# Shaping a minibinder against a CAAX-type protease

Our target was a JDVT-CTERM system CAAX-type protease from Sphaerotilus, possibly just one domain of it: MSSDAWWTTVQLLVIAPVLEEILWRAGLHETLLQRSQWPAARINLAVAFTFALAHGLRTPGSLWAWLTLLPAGYIGLLYQRRRQLLPCIVAHAAMNALWLGVTPSFP

We began with this 83-residue minibinder: DKKEKVKWAKRMQKELKIIKKFLTILKKFAKKKLKKAADDDDDDDGDENIKNAIVLIKLAKILKKILEYVYNKYEDIIDDIDN

Co-folded model of the target and the binder:
């Protein structure tokens, strides 16, 4: 595994899942669940949309960024069911590992 | 309801401690990478490894500070209910 590979692995499997789930689950998602009058399904969709939007901004012109809407929606349902951060981080890391297996041959 | 909220906040604090410990391990890993890159100056990956190791150390420190802030918010919830 090259030096770039260890950095990509750590970033995608640890740094990004931890940072993103803290911000989206413990921050945005939990705030909406506690303070919003919205149905839980609408809250999850809104949070998933902001996640996909943030990825689109990081990789402009990539339609793959909008595919993050699906995993974000799933992880959001997991958060709403469990109200725990660690399972969400693990699920996120697993999805990034799958994406990593695809993207080295598809930039 | 308040009793369940305290249980939830304590469970979240436990998870935050676990994540913080993992970030500490990751920071140690990054410091090892930095030291090895500094010792191995005939590898063209050395400068990139130094750069990435420094960034990882900084990211781990920032994430640990965020986790401490969130931990303290849950501590405030627990203290408000207990007091």
């Amino acid at each position: 595994m090259s030096s770039d590979a260890w950095w990509t692995t750590v970033q995608l499997l640890v740094i990004a899942p931890v940072l993103e789930e803290i911000l989206w689950r413990a921050g945005l998602h939990e705030t909406l669940l506690q303070r919003s009058q919205w149905p839980a399904a609408r809250i999850n969709l809104a949070v998933a949309f902001t996640f996909a939007l943030a990825h689109g901004l990081r990789t402009p012109g990539s339609l793959w960024a909008w595919l993050t809407l699906l995993p974000a929606g799933y992880i959001g349902l997991l958060y709403q069911r469990r109200r725990q951060l660690l399972p969400c981080i693990v699920a996120h890391a697993a999805m990034n590992a799958l994406w990593l297996g695809v993207t080295p041959s598809f930039p | 309801d308040k009793k369940e909220k305290v249980k939830w906040a304590k469970r979240m604090q436990k998870e935050l401690k676990i994540i913080k410990k993992f970030l500490t391990i990751l920071k140690k890993f990054a410091k090892k990478k930095l030291k090895k890159a500094a010792d191995d100056d005939d590898d063209d990956d050395g400068d990139e490894n130094i750069k990435n190791a420094i960034v990882l150390i900084k990211l781990a420190k920032i994430l640990k500070k965020i986790l401490e802030y969130v931990y303290n918010k849950y501590e405030d919830i627990i203290d408000d209910i207990d007091n």

Let's look at the site. The target offered a largely hydrophobic helical face, running from W6 and W7 through V10, V14, I15, V18 and L19 to I22, with S3 and D4 at one end. A second patch lay where its R83–Q84 loop entered a helix at L85 and L86. The binder's first helix reached both patches, while its second followed the hydrophobic face.

Nothing here was measured: all structures and binding effects are computational predictions. Each trial mutated the best binder so far, which we'll call the working design.

## Trial 1: E15Y, K33M

Predicted binding under E15Y and K33M was severely impaired. Binder E15 had hydrogen-bonded to the backbone of target L85 and L86, and binder K33 had rested against target W6. The variant could not be placed reliably. A carboxylate suits the exposed amides at the start of a helix, so losing it is a plausible cause.

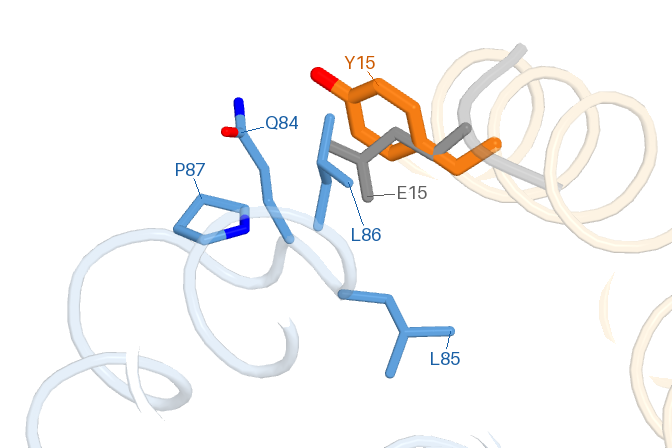
E15Y beside target Q84, L85, L86 and P87, with the old side chain gray, the new one orange and target residues blue. The close-ups each come from a single predicted structure, whose polar contacts are dashed; the description keeps to bonds found in a majority of the models.

## Trial 2: E15H, F22W, L59H

The binder was changed by E15H, F22W and L59H, and what followed was a predicted impairment. Binder H15 hydrogen-bonded to target Q84 but lacked glutamate's backbone bonds, which may have been the cost. Position 22 moved from target V14 to L86, while position 59 stayed against target I15.

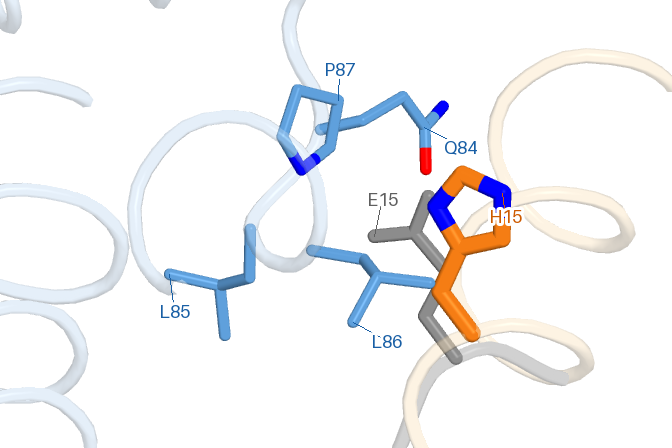
E15H with target Q84 through P87.

## Trial 3: N49V, L59H

Computed affinity following N49V and L59H turned out lower. Valine gave up asparagine's hydrogen bond to target W6, and binder N52 and V55 slipped off target W6 and W7, respectively. Histidine still met target I15, so I suspect the loosening around the tryptophans, though neither mutation was tested alone.

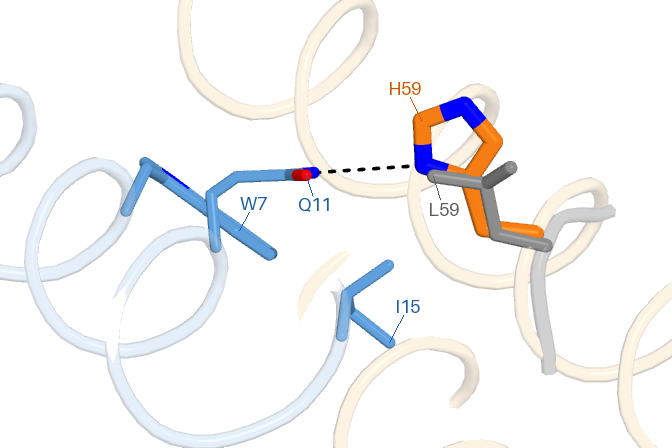
L59H with target W7, Q11 and I15.

## Trial 4: E15K, F22Y, L26V

Modelled binding under E15K, F22Y and L26V suffered badly, and no dependable complex emerged. Lysine reversed the charge that had faced the target's L85–L86 backbone, probably a poor match for amides. The other mutations altered side chains that had covered target V14.

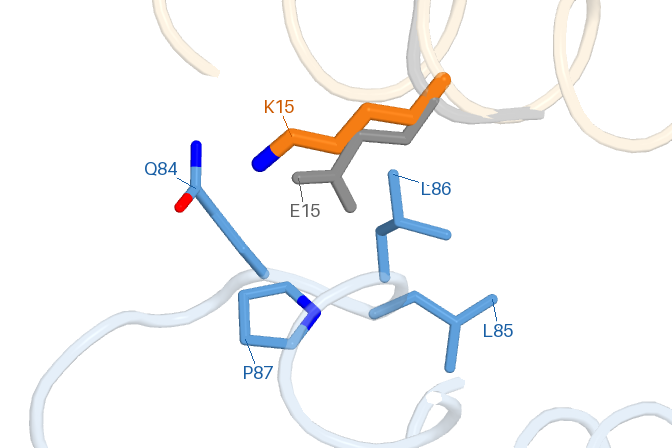
E15K, laid onto the earlier design's pose, with target Q84 through P87.

## Trial 5: R11K, E15T, L63I, L67I

Next came R11K, E15T, L63I and L67I, and predicted binding weakened. Threonine touched target L86 but was apparently too short for the backbone bonds. Binder position 63 kept target L19 while losing I15 and V18, and positions 11 and 67 retained their partners.

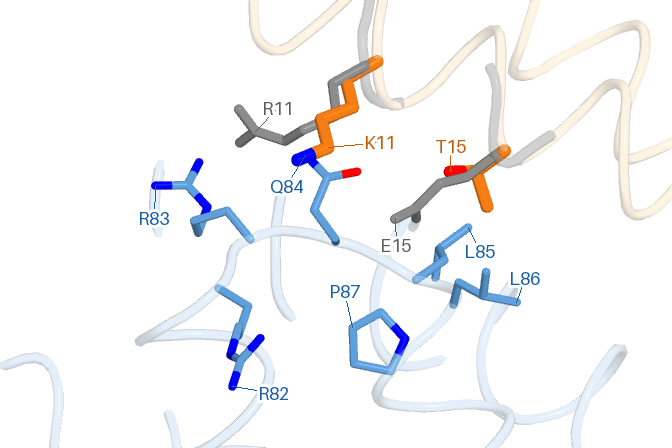
E15T and R11K with target R82 through P87.

## Trial 6: N52R, L59Q

Predicted affinity following N52R and L59Q turned out higher. Arginine stayed against target W6 and W7, adding hydrogen bonds to S3 and a salt bridge with D4. Glutamine kept target I15 and hydrogen-bonded to Q11. Notice the shared chemistry: each side chain preserved the packing while its polar tip found a partner, so both may have helped. This became the working design.

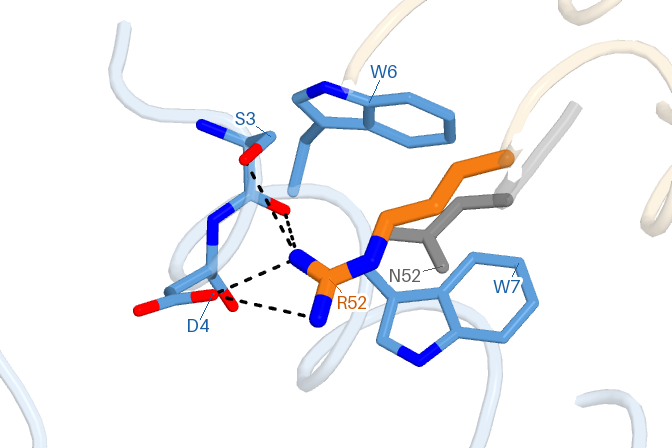
N52R with target S3, D4, W6 and W7.

## Trial 7: K5R, I19V, A53L

Under K5R, I19V and A53L, computed binding was roughly preserved. The larger binder L53 settled against target W6, but binder F29 and K33 left that ring. The smaller V19 kept target V18 and lost L86 and I89, while binder R5 only grazed target Q34. Gains and losses seemingly cancelled, and the working design stood.

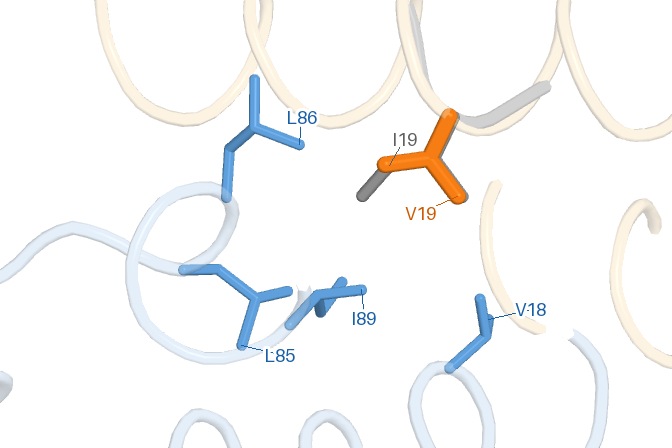
I19V with target V18, L85, L86 and I89.

## Trial 8: M12I, K33A, E48K, R52H

The binder took on M12I, K33A, E48K and R52H, and modelled binding declined. Histidine still lay against the target's tryptophans but lost arginine's bonds to S3 and D4. Binder K48 formed its own salt bridge with target D4, apparently without making up the difference. Alanine lost target W6, while isoleucine kept methionine's partners.

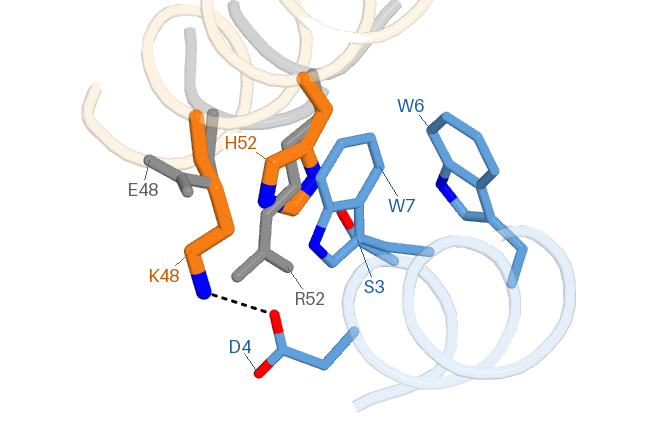
R52H and E48K with target S3, D4, W6 and W7.

## Trial 9: M12V, L63I

Expected affinity after M12V and L63I came out lower. Binder position 12 withdrew from target Q84 and L85, and position 63 lost target V18, as did binder I19. Thinner packing, with little gained in return, may explain the result in this setting.

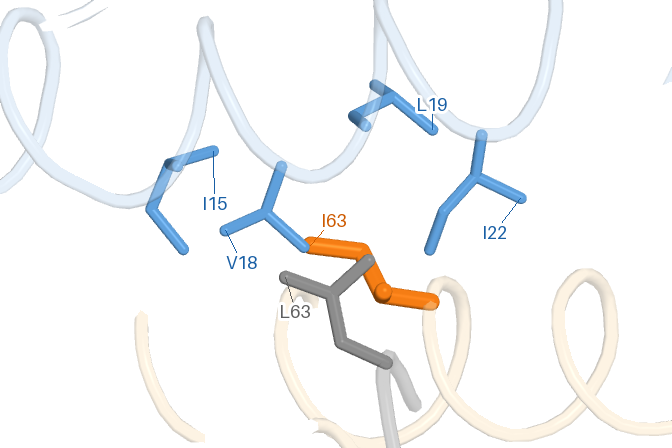
L63I with target I15, V18, L19 and I22.

## Trial 10: L16V, F22L, K33Y

Predicted binding under L16V, F22L and K33Y was greatly impaired. Binder position 22 shifted from target V14 to I15 and V18, position 33 shifted from target W6 to W7, and position 16 lost its faint touch on target L85. These changed partners suggest that the first helix had settled into a poorer position.

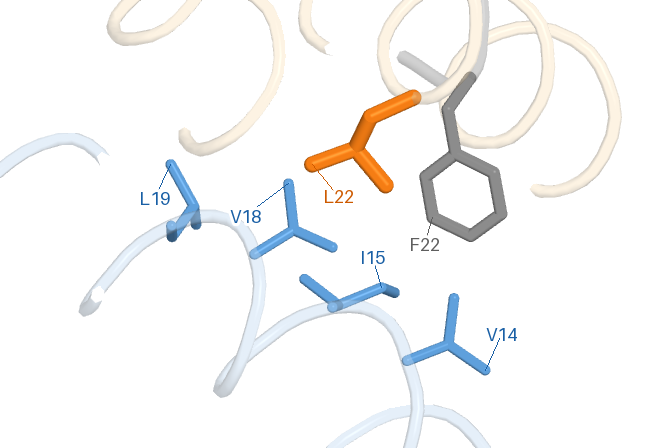
F22L, with the old binder laid onto the new pose, beside target V14, I15, V18 and L19.

## Trial 11: M12T, E15F, K33M, E48L

The mutations here were M12T, E15F, K33M and E48L, and a steep fall in computed binding followed. There was no trustworthy arrangement to inspect. Phenylalanine cannot reproduce glutamate's hydrogen bonds to the target backbone, a likely contributor, although all the mutated residues had touched the target.

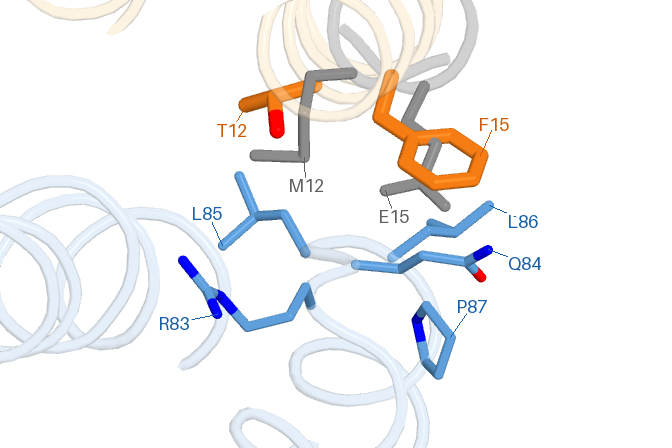
E15F and M12T with target R83 through P87.

## Trial 12: W8Y, D45E, E48K

Modelled affinity following W8Y, D45E and E48K was essentially unchanged. Tyrosine lost tryptophan's contact with target E30 and its bond to the R83 backbone. Meanwhile, binder E45 hydrogen-bonded to target S3, and binder K48 paired with target D4. It looked like an even trade, and the mutations were not kept.

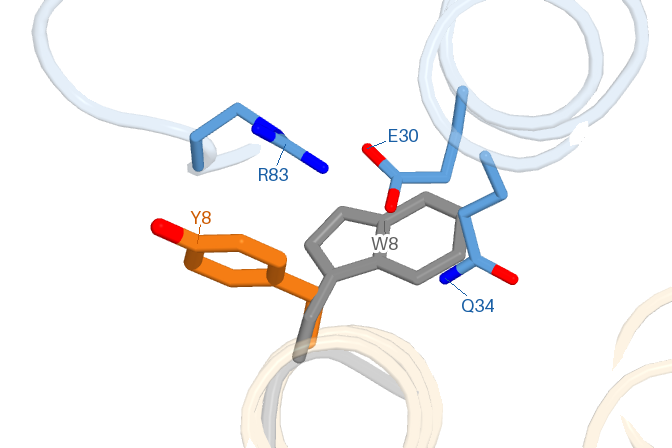
W8Y, with the old binder laid onto the new pose, beside target E30, Q34 and R83.

## Trial 13: E15D, F29R, L67E

Binding under E15D, F29R and L67E was predicted to be far weaker, and the binder's placement was uncertain. Aspartate kept glutamate's charge but may have lacked its reach. The other mutations put charges where hydrophobic side chains had met target W6 and I22, so we cannot blame aspartate alone.

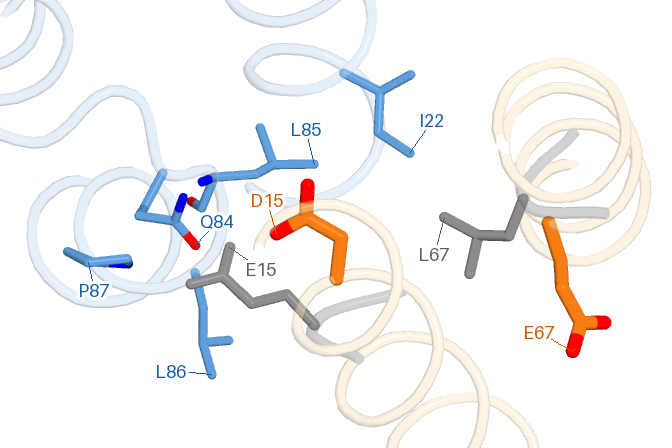
E15D and L67E, laid onto the earlier design's pose, with target I22 and Q84 through P87.

## Trial 14: A9L, M12V, D43G, V55T

The binder was changed by A9L, M12V, D43G and V55T, and what followed was a predicted enhancement. Leucine reached target E30 and Q34, where alanine had made no lasting contact, and binder R11 gained a bond to the backbone of target R82. These gains perhaps outweighed looser packing by binder V12 and the loss of W8's bond to the target backbone. Threonine kept target W7, and position 43 remained off the interface. All four mutations entered the working design.

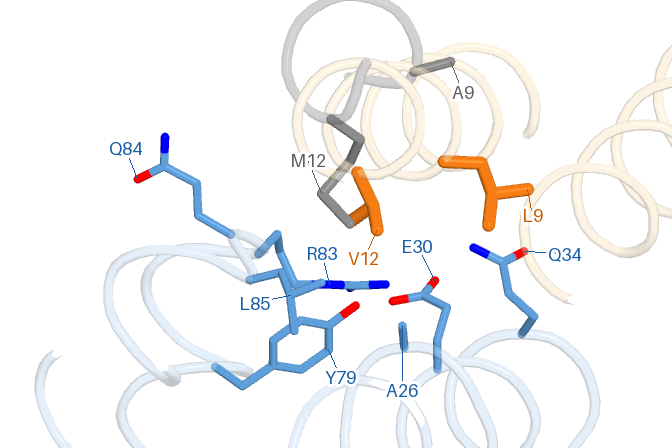
M12V and A9L with target A26, E30, Q34, Y79 and R83 through L85.

## Trial 15: L9V, E15F, I81M

Computed affinity following L9V, E15F and I81M turned out much lower, with no convincing bound structure. Again the glutamate that held the target backbone was gone, and valine may also have fallen short of target E30 and Q34. Binder I81 had only skimmed the target.

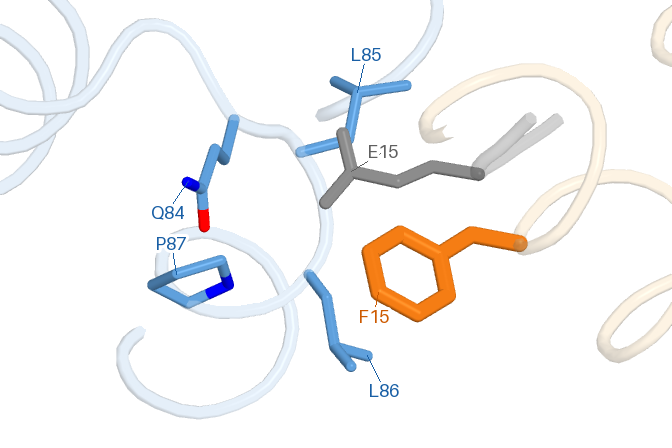
E15F with target Q84 through P87.

## Trial 16: W8R, L9A, R52H

Under W8R, L9A and R52H, modelled binding was sharply impaired. Binder R8 brought a positive charge close to target R83, alanine surrendered target E30 and Q34, and histidine lost the bonds to target S3 and D4. Damage at both ends of the interface probably added up.

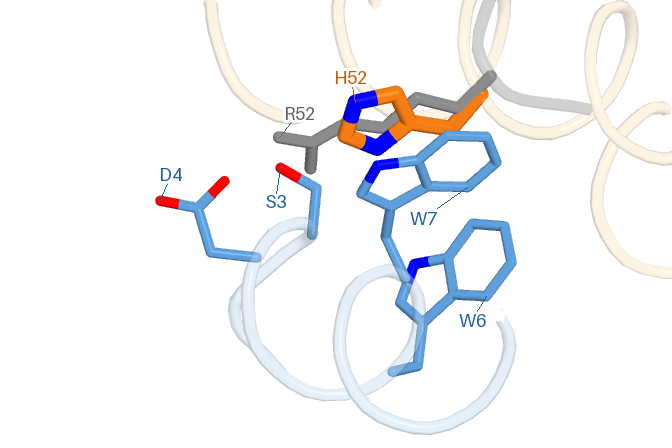
R52H with target S3, D4, W6 and W7.

## Trial 17: K5R, A53L, L63I

The binder received K5R, A53L and L63I, and predicted binding improved. Arginine turned a simple contact with target Q34 into a hydrogen bond. Leucine took over target W6 from binder F29 and K33, and isoleucine reached target I15 as well as L19. Each mutation had appeared earlier in a trial that brought no gain, so their value presumably depended on the surrounding sequence. All three joined the working design.

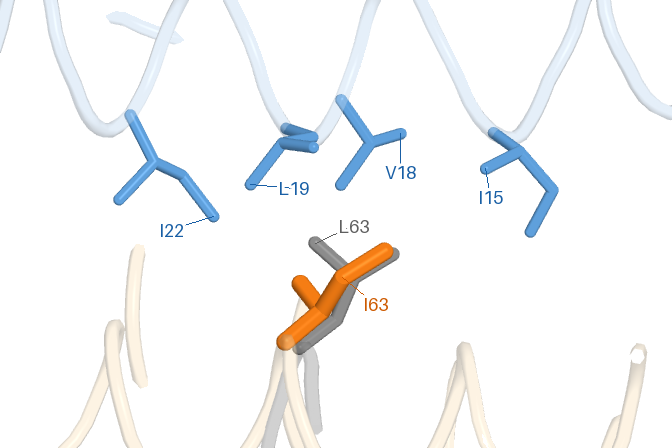
L63I with target I15, V18, L19 and I22.

## Trial 18: D42S, K61E, I66A

Expected affinity after D42S, K61E and I66A stayed about the same. Binder positions 42 and 61 made no persistent target contact before or after, and position 66 merely brushed target L19, I22 and L23 either way. Little seemed to depend on them, and the working design was retained.

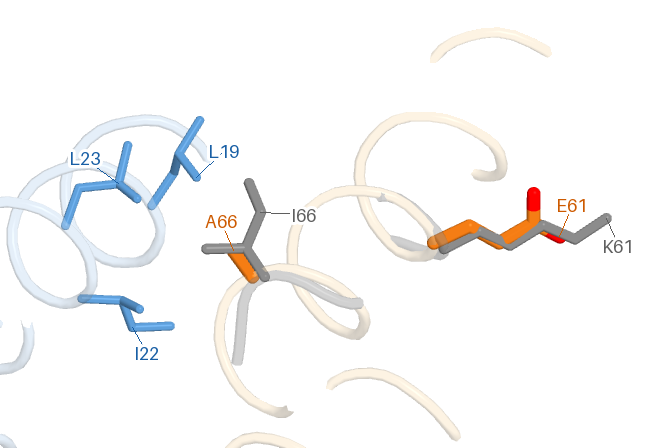
I66A and K61E with target L19, I22 and L23.

## Trial 19: R5L, L56F, Q59Y, I81Y

Computed binding under R5L, L56F, Q59Y and I81Y was heavily impaired, leaving no reliable contacts to explain why. Leucine could not make arginine's hydrogen bond to target Q34. The rings at binder positions 56 and 59 may also have crowded target V10, Q11 and I15.

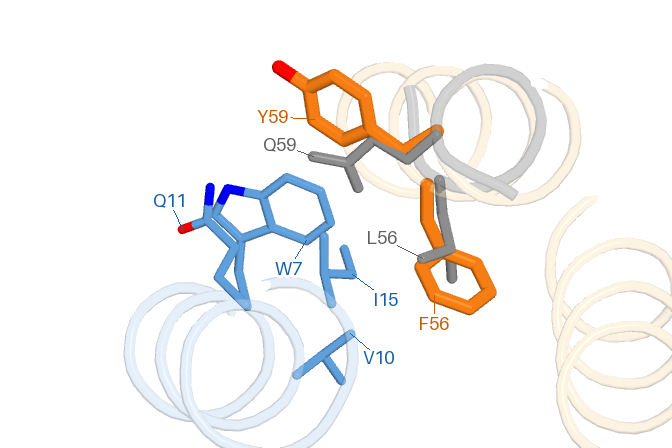
L56F and Q59Y with target W7, V10, Q11 and I15.

## The resulting design

The best design overall came from trial 17, and its predicted binding was far better than at the start. It carried K5R, A9L, M12V, D43G, N52R, A53L, V55T, L59Q and L63I.

Here is its sequence: DKKERVKWLKRVQKELKIIKKFLTILKKFAKKKLKKAADDDDGDDGDENIKRLITLIKQAKIIKKILEYVYNKYEDIIDDIDN

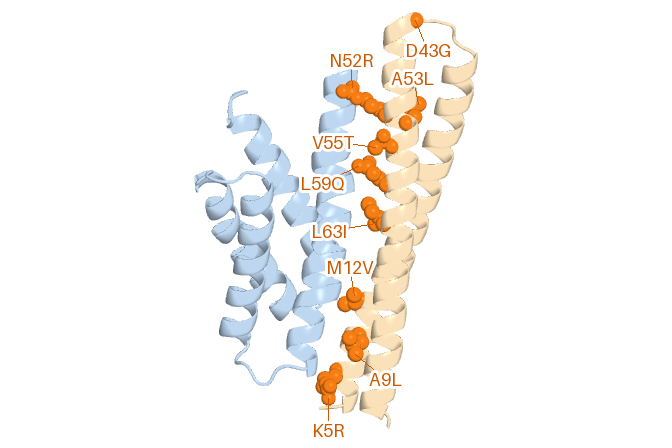
The whole final complex, with the target pale blue, the binder pale orange and side chains that differ from the start as orange spheres.

## What this target wants

So what should we take away? The predictions favored glutamate at binder position 15, bonded to the backbone of target L85 and L86. Every variant that replaced it fared worse, although each carried other mutations too.

They also favored a hydrophobic middle, with binder I18 and I19 against target L86, F22 against target V14, and aliphatic side chains at 53, 56, 63 and 67 along the target's face from W6 to I22. Around that, the preferred designs had side chains long enough to reach polar partners: arginine at 52 for target S3 and D4, glutamine at 59 for target Q11, and arginine at 5 for target Q34. Leucine at 9 extended the packing to target E30 and Q34. These arrived in groups, so individual credit remains uncertain.

Finally, the predictions argued against histidine at 52 or 59 and, more tentatively, against positive charge beside target R83, charges on the hydrophobic face and bulky rings at binder positions 56 and 59.